# Substitutions in a minibinder against an HTH hxlR-type domain-containing protein

The target is an HTH hxlR-type domain-containing protein from Bacilli.

Target sequence: MNQKKYLNEFDATMQIIQGKWKIMILYELYENPLKRFGELQKYIEDISHKTLSRQLKELEKDGLITKTVYPEVPPRVEYSLTKKGLSLIPLLDMICEWGITHVKREHLERVLCEYEEE

Starting binder sequence: SEEEGLGPEELMAHEYEIGMKDLKFVMAQTADRHKKLRGKHAAAVKKGLTKLAERFRMKAANQLRIYNMSKARLAAAEAM

The two are predicted to dock like this:
């Protein structure tokens, strides 16, 4: 059985969440569970179908998201966070807070975490 | 991993059971988050932060909507 080997715990975490899209996907599924593929693609806007499919497959392989399949024709498939995926949200909130503190607000296109004004 | 001894019908039943567990988890997640957002809304109202309060109110309402949707889907799945 093939298993990934990571240099250390920081490397493992970064390999799992790194990149432009994965944190956005995780946060959207935190905000709005039970999303279909097309809804996620529309939310991100600039992601190709192929790239989104690959990102979702990697997130599922890492145990962060799951698919709920409904018995329809064709089958309805919706994504949501797993317990493991949900456990990452506090860490991502801390990353967001650091970014809000150290990056000028006008340089941020979006603010994803719950940030109080003033 | 999948159970290799399961037939097509048993694999479909297994996927439905996993889906129901996922729906129960989403219900719990959204209920908890709704409660937290209501607290943030109340706090923002108390501070007079009107725009922030409305944002929390809308987010809380959305969590409740998803909770209710998940509950309805779970009820439909259990009726099968």
């Amino acid at each position: 059985m093939n298993q990934k080997k990571y240099l250390n715990e920081f490397d493992a975490t970064m390999q799992i969440i790194q990149g432009k899209w994965k944190i956005m996907i995780l946060y959207e599924l935190y905000e709005n569970p039970l999303k279909r593929f097309g809804e996620l693609q529309k939310y991100i806007e600039d992601i190709s179908h192929k790239t989104l499919s690959r990102q979702l497959k990697e997130l599922e392989k890492d145990g962060l998201i799951t698919k709920t399949v409904y018995p329809e024709v064709p089958p309805r498939v919706e994504y949501s966070l797993t317990k493991k995926g949900l456990s990452l949200i506090p860490l991502l909130d801390m990353i967001c807070e650091w970014g809000i503190t150290h990056v000028k607000r006008e340089h941020l296109e979006r603010v994803l975490c719950e940030y109080e004004e003033e | 991993s999948e159970e290799e001894g399961l037939g097509p019908e048993e694999l479909m039943a297994h996927e439905y059971e996993i889906g129901m567990k996922d729906l129960k988890f989403v219900m719990a997640q959204t209920a908890d988050r709704h409660k937290k957002l209501r607290g943030k809304h109340a706090a923002a109202v108390k501070k007079g932060l009107t725009k922030l309060a409305e944002r929390f109110r809308m987010k809380a309402a959305n969590q409740l909507r998803i909770y209710n949707m998940s509950k309805a889907r779970l009820a439909a799945a259990e009726a099968m």

All structures and binding changes are computed predictions for each variant, not measurements.

## Round 1: R73D

R73D, in binder helix 2, is predicted to be strongly deleterious. The original arginine lies against target Y70 and forms a salt bridge with target E78, despite the target's R76 nearby. The variant cannot be placed reliably, but an aspartate would plausibly repel E78. The starting sequence remains the working design.

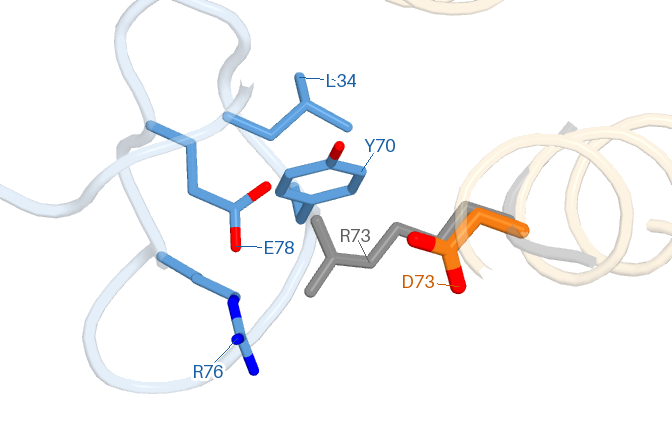
R73D overlaid on the earlier pose, with the old side chain gray, the new one orange, and target L34, Y70, R76 and E78 blue. The close-ups each come from a single predicted structure, whose polar contacts are dashed; a bond that most other predictions lack is treated as absent in the text.

## Round 2: R33H

In helix 1, R33H is predicted to be beneficial. Histidine keeps the hydrogen bond to target Y30 and the packing against Y30 and E31, but gives up salt bridges to target E31 and E114. Elsewhere, binder M12 reaches target P71, while binder R55 loses a salt bridge. A compact polar ring may suit this site better than a long charged chain. The substitution is kept.

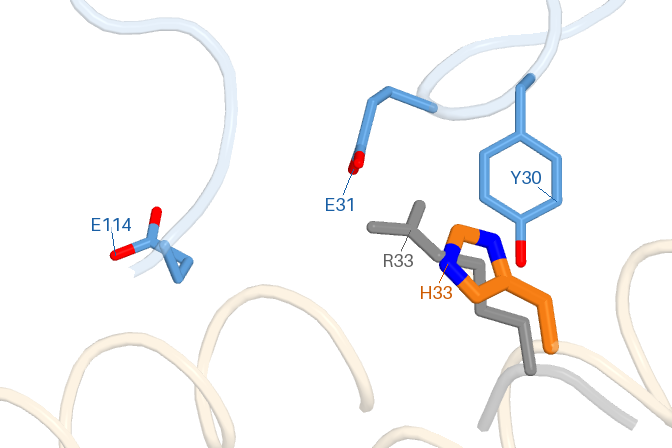
R33H beside target Y30, E31 and E114.

## Round 3: E15R

The helix 1 substitution E15R is predicted to be beneficial. Both side chains only graze target V69, so direct contacts do not explain the gain. The charge reversal might complement the target's acidic residues at longer range. R15 joins the working design.

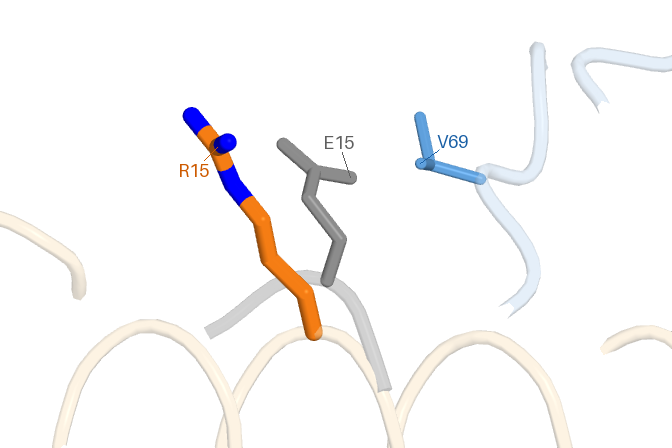
E15R near target V69.

## Round 4: S70F

S70F, in helix 2, is predicted to be strongly deleterious. Serine makes only marginal contact with target L34, and with phenylalanine no dependable complex emerges. There is probably too little room for a ring, and S70 stays.

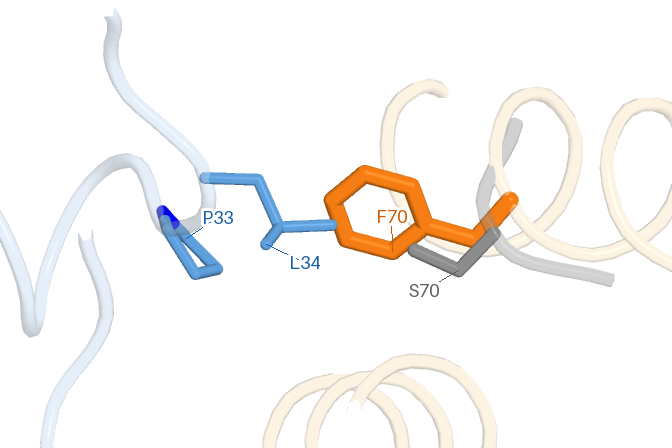
S70F with target P33 and L34.

## Round 5: I66K

A strongly deleterious effect is predicted for I66K in helix 2. Isoleucine rests against target P33. Lysine preserves that contact, hydrogen-bonds to the P33 backbone and reaches target N32, but binder Q29 and H33 lose hydrogen bonds to target Y30 and E114, respectively. Placing a charge in a nonpolar contact may cost more than the new bond repays. I66 is retained.

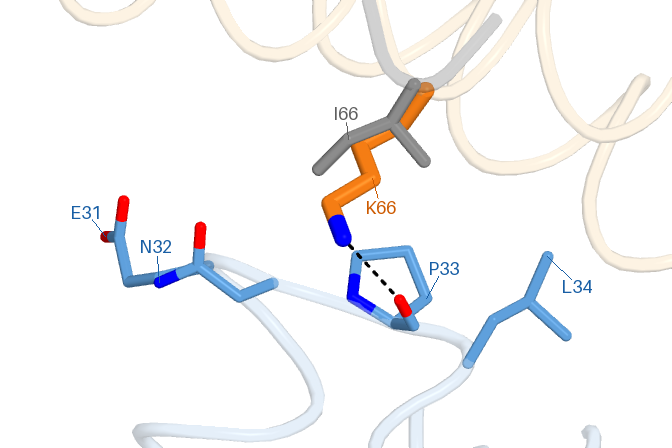
I66K beside target E31, N32, P33 and L34.

## Round 6: N62H

N62H, also in helix 2, is predicted to be deleterious. Either side chain hydrogen-bonds to target N32. At target E114, binder H33 loses its hydrogen bond while binder F56 gains packing. These shifts offer no clear explanation, though the larger ring may fit less comfortably. The working design keeps N62.

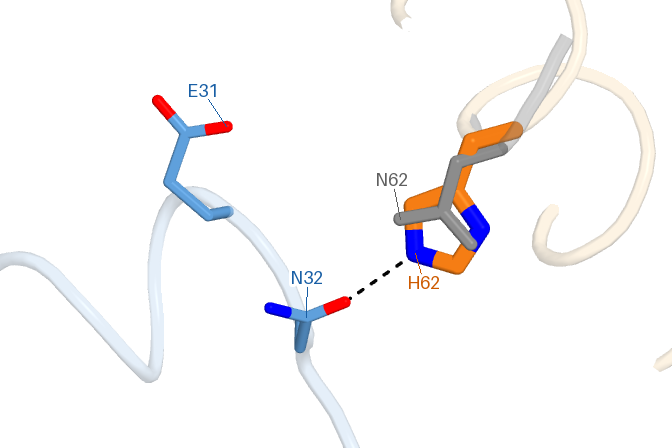
N62H with target E31 and N32.

## Round 7: Q29M+L37K

The helix 1 pair Q29M+L37K is predicted to be strongly deleterious. Beforehand, binder Q29 hydrogen-bonds to the backbone of target Y30 and contacts target L86, while binder L37 skims target E114. The variant has no trustworthy modelled arrangement. Methionine cannot supply glutamine's hydrogen bond, but either substitution could be responsible, and both are dropped.

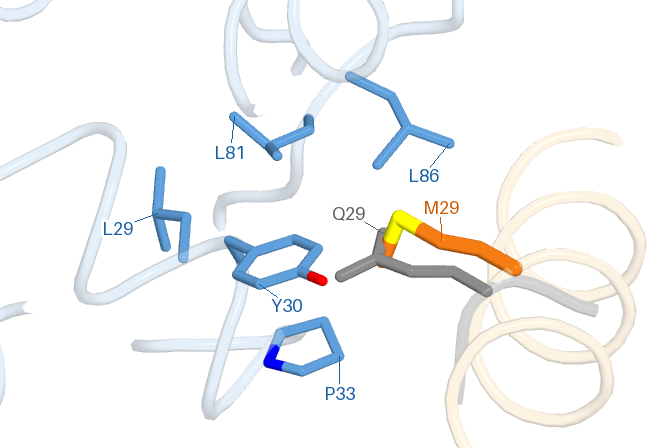
Q29M among target L29, Y30, P33, L81 and L86.

## Round 8: F56L

F56L, in helix 2, is predicted to be neutral. Phenylalanine brushes target E114 and Y115, whereas leucine settles against E114. Binder R55 gains salt bridges to target E114 and E117 as binder H33 and K40 lose their polar links to E114, so the changes may cancel. F56 stays.

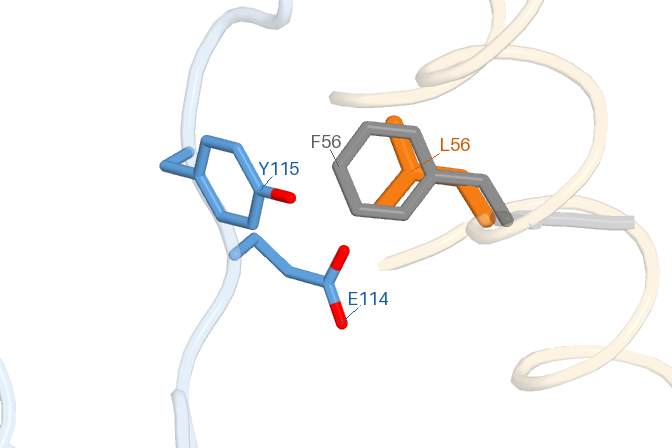
F56L near target E114 and Y115.

## Round 9: L37Y

For L37Y in helix 1, the predicted effect is strongly deleterious. Leucine scarcely reaches target E114, while tyrosine hydrogen-bonds to both E31 and E114 of the target. Binder H33, however, loses its hydrogen bonds to target Y30 and E114. The bulky ring may displace this neighbor one helical turn away, outweighing the added contacts. L37 is retained.

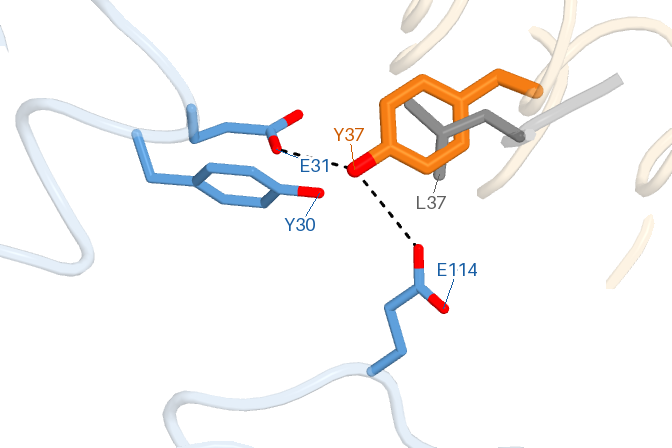
L37Y beside target Y30, E31 and E114.

## Round 10: D22T

D22T, in helix 1, is predicted to be strongly beneficial. Both residues touch and hydrogen-bond to target T68, but threonine does so without a charge, which probably makes it easier to bury. Binder R15 also closes onto target V69, and binder Q29 adds a hydrogen bond to the backbone of target L29. T22 is carried forward.

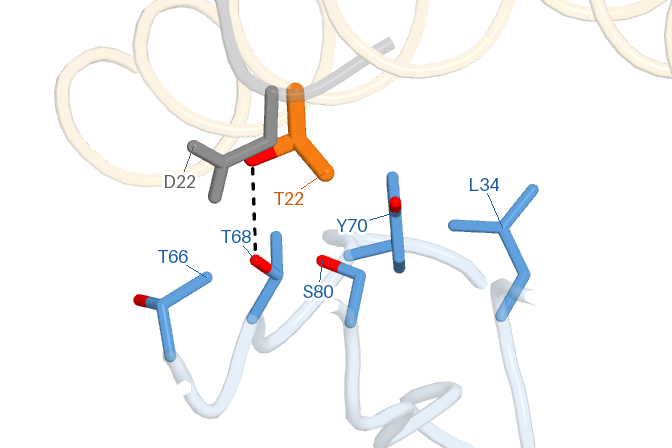
D22T among target L34, T66, T68, Y70 and S80.

## Round 11: I18K+F25V

Together, I18K+F25V in helix 1 are predicted to be neutral. Isoleucine only grazes target T68, whereas lysine hydrogen-bonds to target T66 and the K67 backbone. Valine gives up phenylalanine's packing against target T82, K83 and L86. A gain may offset a loss, but neither substitution is tested alone, and neither is kept.

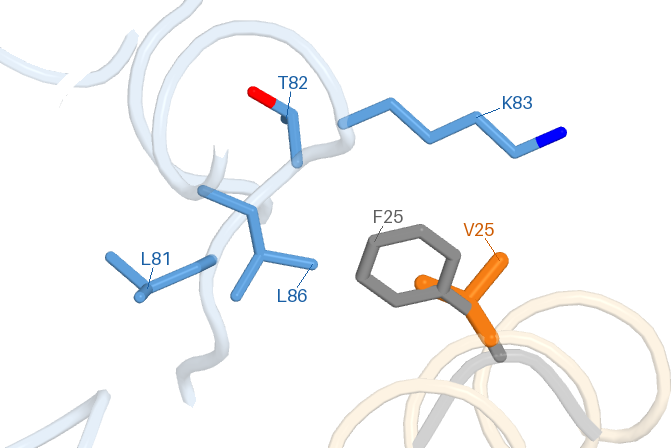
F25V with target L81, T82, K83 and L86.

## Round 12: R38K

R38K, in helix 1, is predicted to be neutral. The charge is conserved, and neither side chain engages the target consistently. The working design is unchanged.

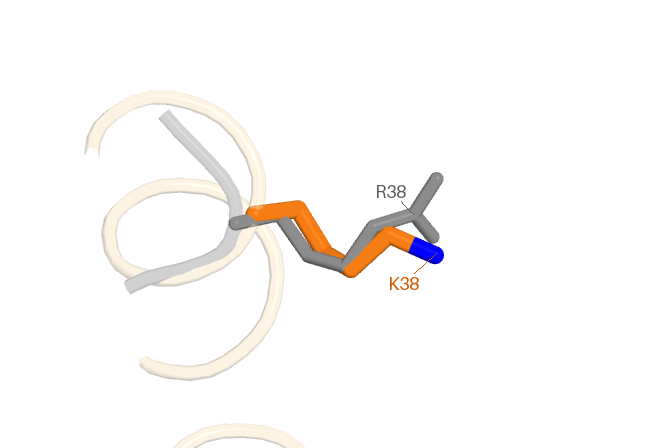
R38K, with no target residue close enough to draw.

## Round 13: Y16R+A77L

With one substitution in each helix, Y16R+A77L is predicted to be beneficial. Arginine largely surrenders tyrosine's contact with target P71, while leucine reaches that proline from a position where alanine had no stable contact. Binder M80 also meets P71, and binder R15 meets target Y70. Better nonpolar coverage of the proline could explain the gain, though the two effects cannot be separated. Both substitutions are kept.

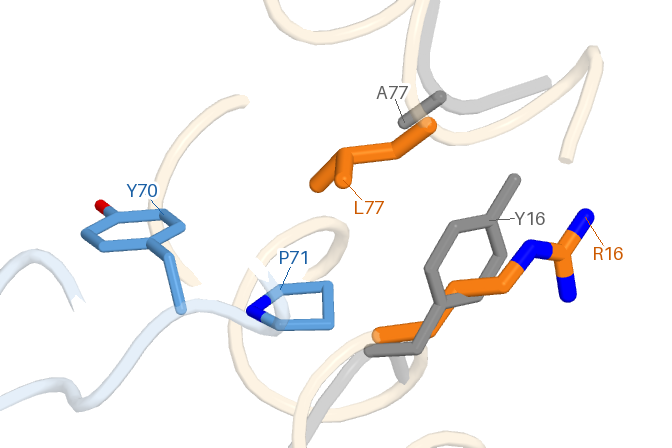
Y16R+A77L around target Y70 and P71.

## Round 14: T22I+R73K

T22I+R73K, again spanning both helices, is predicted to be deleterious. Isoleucine touches target T66 but loses threonine's hydrogen bond to target T68. Lysine keeps the salt bridge to target E78 without arginine's packing against target R76. Binder R15 and L23 also slip off target Y70. Either substitution could cause the decline, and both are discarded.

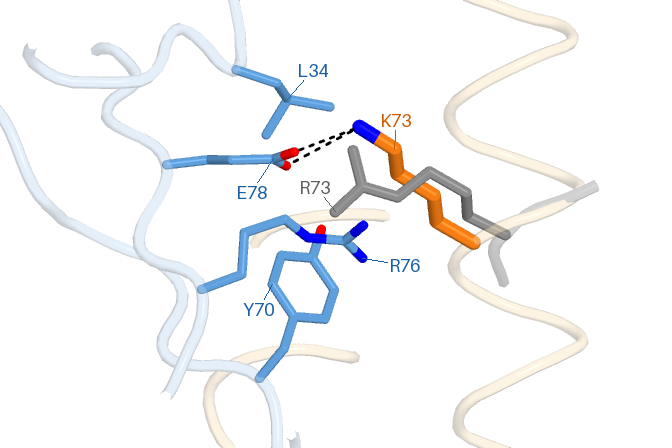
R73K with target L34, Y70, R76 and E78.

## Round 15: L52R

A neutral result is predicted for L52R in helix 2. Arginine keeps leucine's contact with target E116 and adds hydrogen bonds to target E117 and E118. This end of the target chain may be too mobile or exposed to reward them. L52 stays.

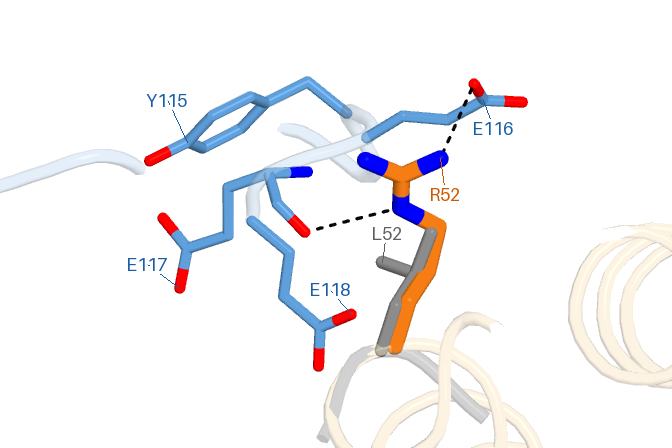
L52R beside target Y115, E116, E117 and E118.

## Round 16: L49K

L49K, in the binder's connecting loop, is predicted to be neutral. Leucine skims target E117 and E118, and lysine finds no lasting partner despite its complementary charge. It is not adopted.

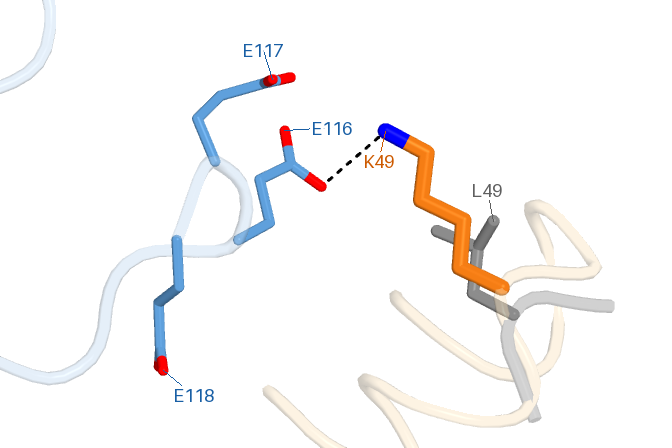
L49K near target E116, E117 and E118.

## Round 17: L52F+F56W

The helix 2 pair L52F+F56W is predicted to be neutral. Phenylalanine extends leucine's contact from target E116 to E117. Tryptophan replaces a glancing contact with packing along target E114, Y115 and E116, plus a hydrogen bond to E116. Extra contact with this tail again seems to count for little, and the pair is set aside.

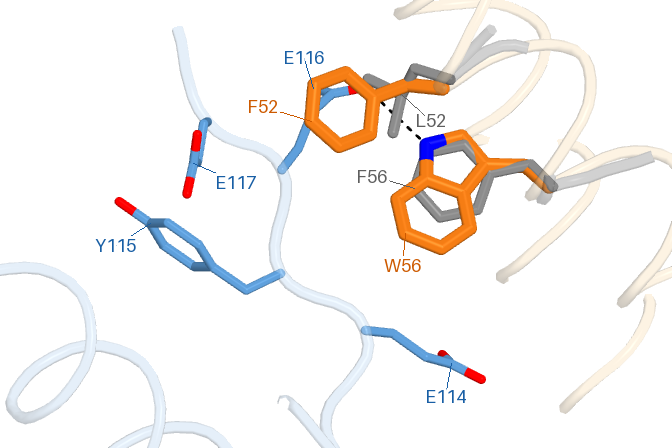
L52F+F56W along target E114, Y115, E116 and E117.

## Round 18: G19A

In helix 1, G19A is predicted to be neutral. Glycine lies at the fringe of target T68 and Y70, and alanine's methyl group rests against Y70. The space apparently tolerates this small addition without needing it. G19 remains.

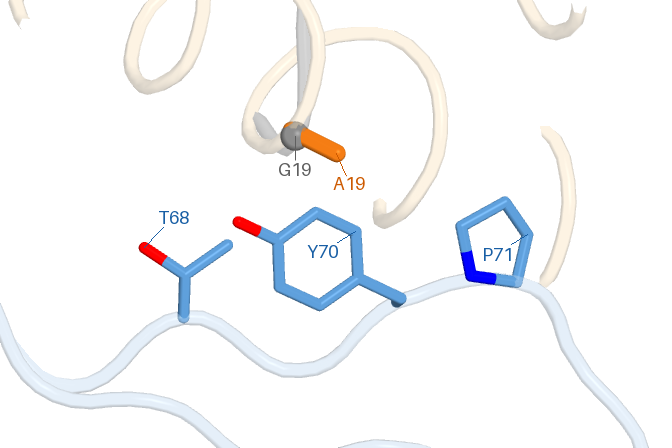
G19A with target T68, Y70 and P71.

## Round 19: I18L

I18L, in helix 1, is predicted to be neutral. Both isomers make only faint contact with target T68, so their branching probably matters little. I18 is retained.

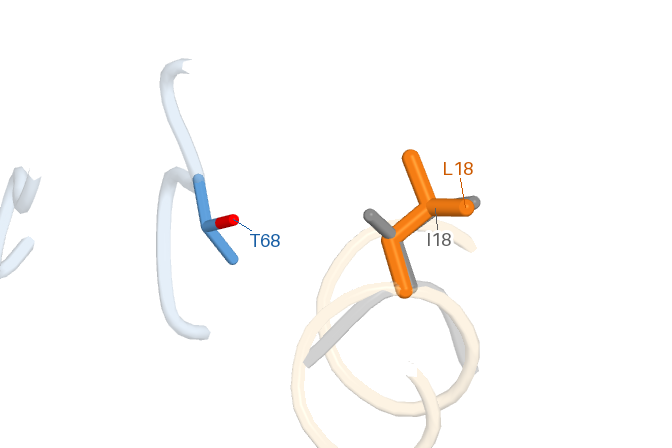
I18L near target T68.

## The combined design: E15R+Y16R+D22T+R33H+A77L

The best design overall is the working design from round 13. Its interface is modelled with confidence, and its predicted binding is far better than that of the start.

Final binder sequence: SEEEGLGPEELMAHRREIGMKTLKFVMAQTADHHKKLRGKHAAAVKKGLTKLAERFRMKAANQLRIYNMSKARLAALEAM

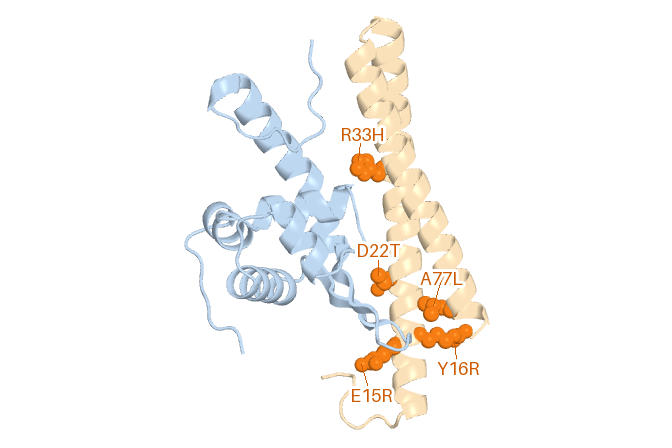
The final complex, with the target pale blue, the binder pale orange, and side chains that differ from the start as orange spheres.

## What this target wants from a binder

The predictions favor nonpolar side chains against the target's hydrophobic patches: binder V26 and I66 at the target's P33–L34 segment, binder L23 at target Y70, and binder M12, L77 and M80 around target P71. Binder F25 covers target T82, K83 and L86, although valine is tolerated there alongside I18K.

Among polar contacts, they favor modestly sized, largely uncharged partners: binder T22 for target T68, Q29 for the target's L29 and Y30 backbone, H33 for target Y30, and N62 for target N32. Binder K40, K59 and R73 supply positive charges for target E114, E31 and E78, respectively, and arginine is preferred to glutamate at binder position 15.

On the binder, the predictions disfavor aspartate at 22 or 73, lysine at 66, histidine at 62, and large aromatic rings at 37 or 70. Added contacts with the target's acidic tail bring no clear predicted gain, and new hydrogen bonds appear to be a poor trade when they disturb the existing fit around target Y30 and P33.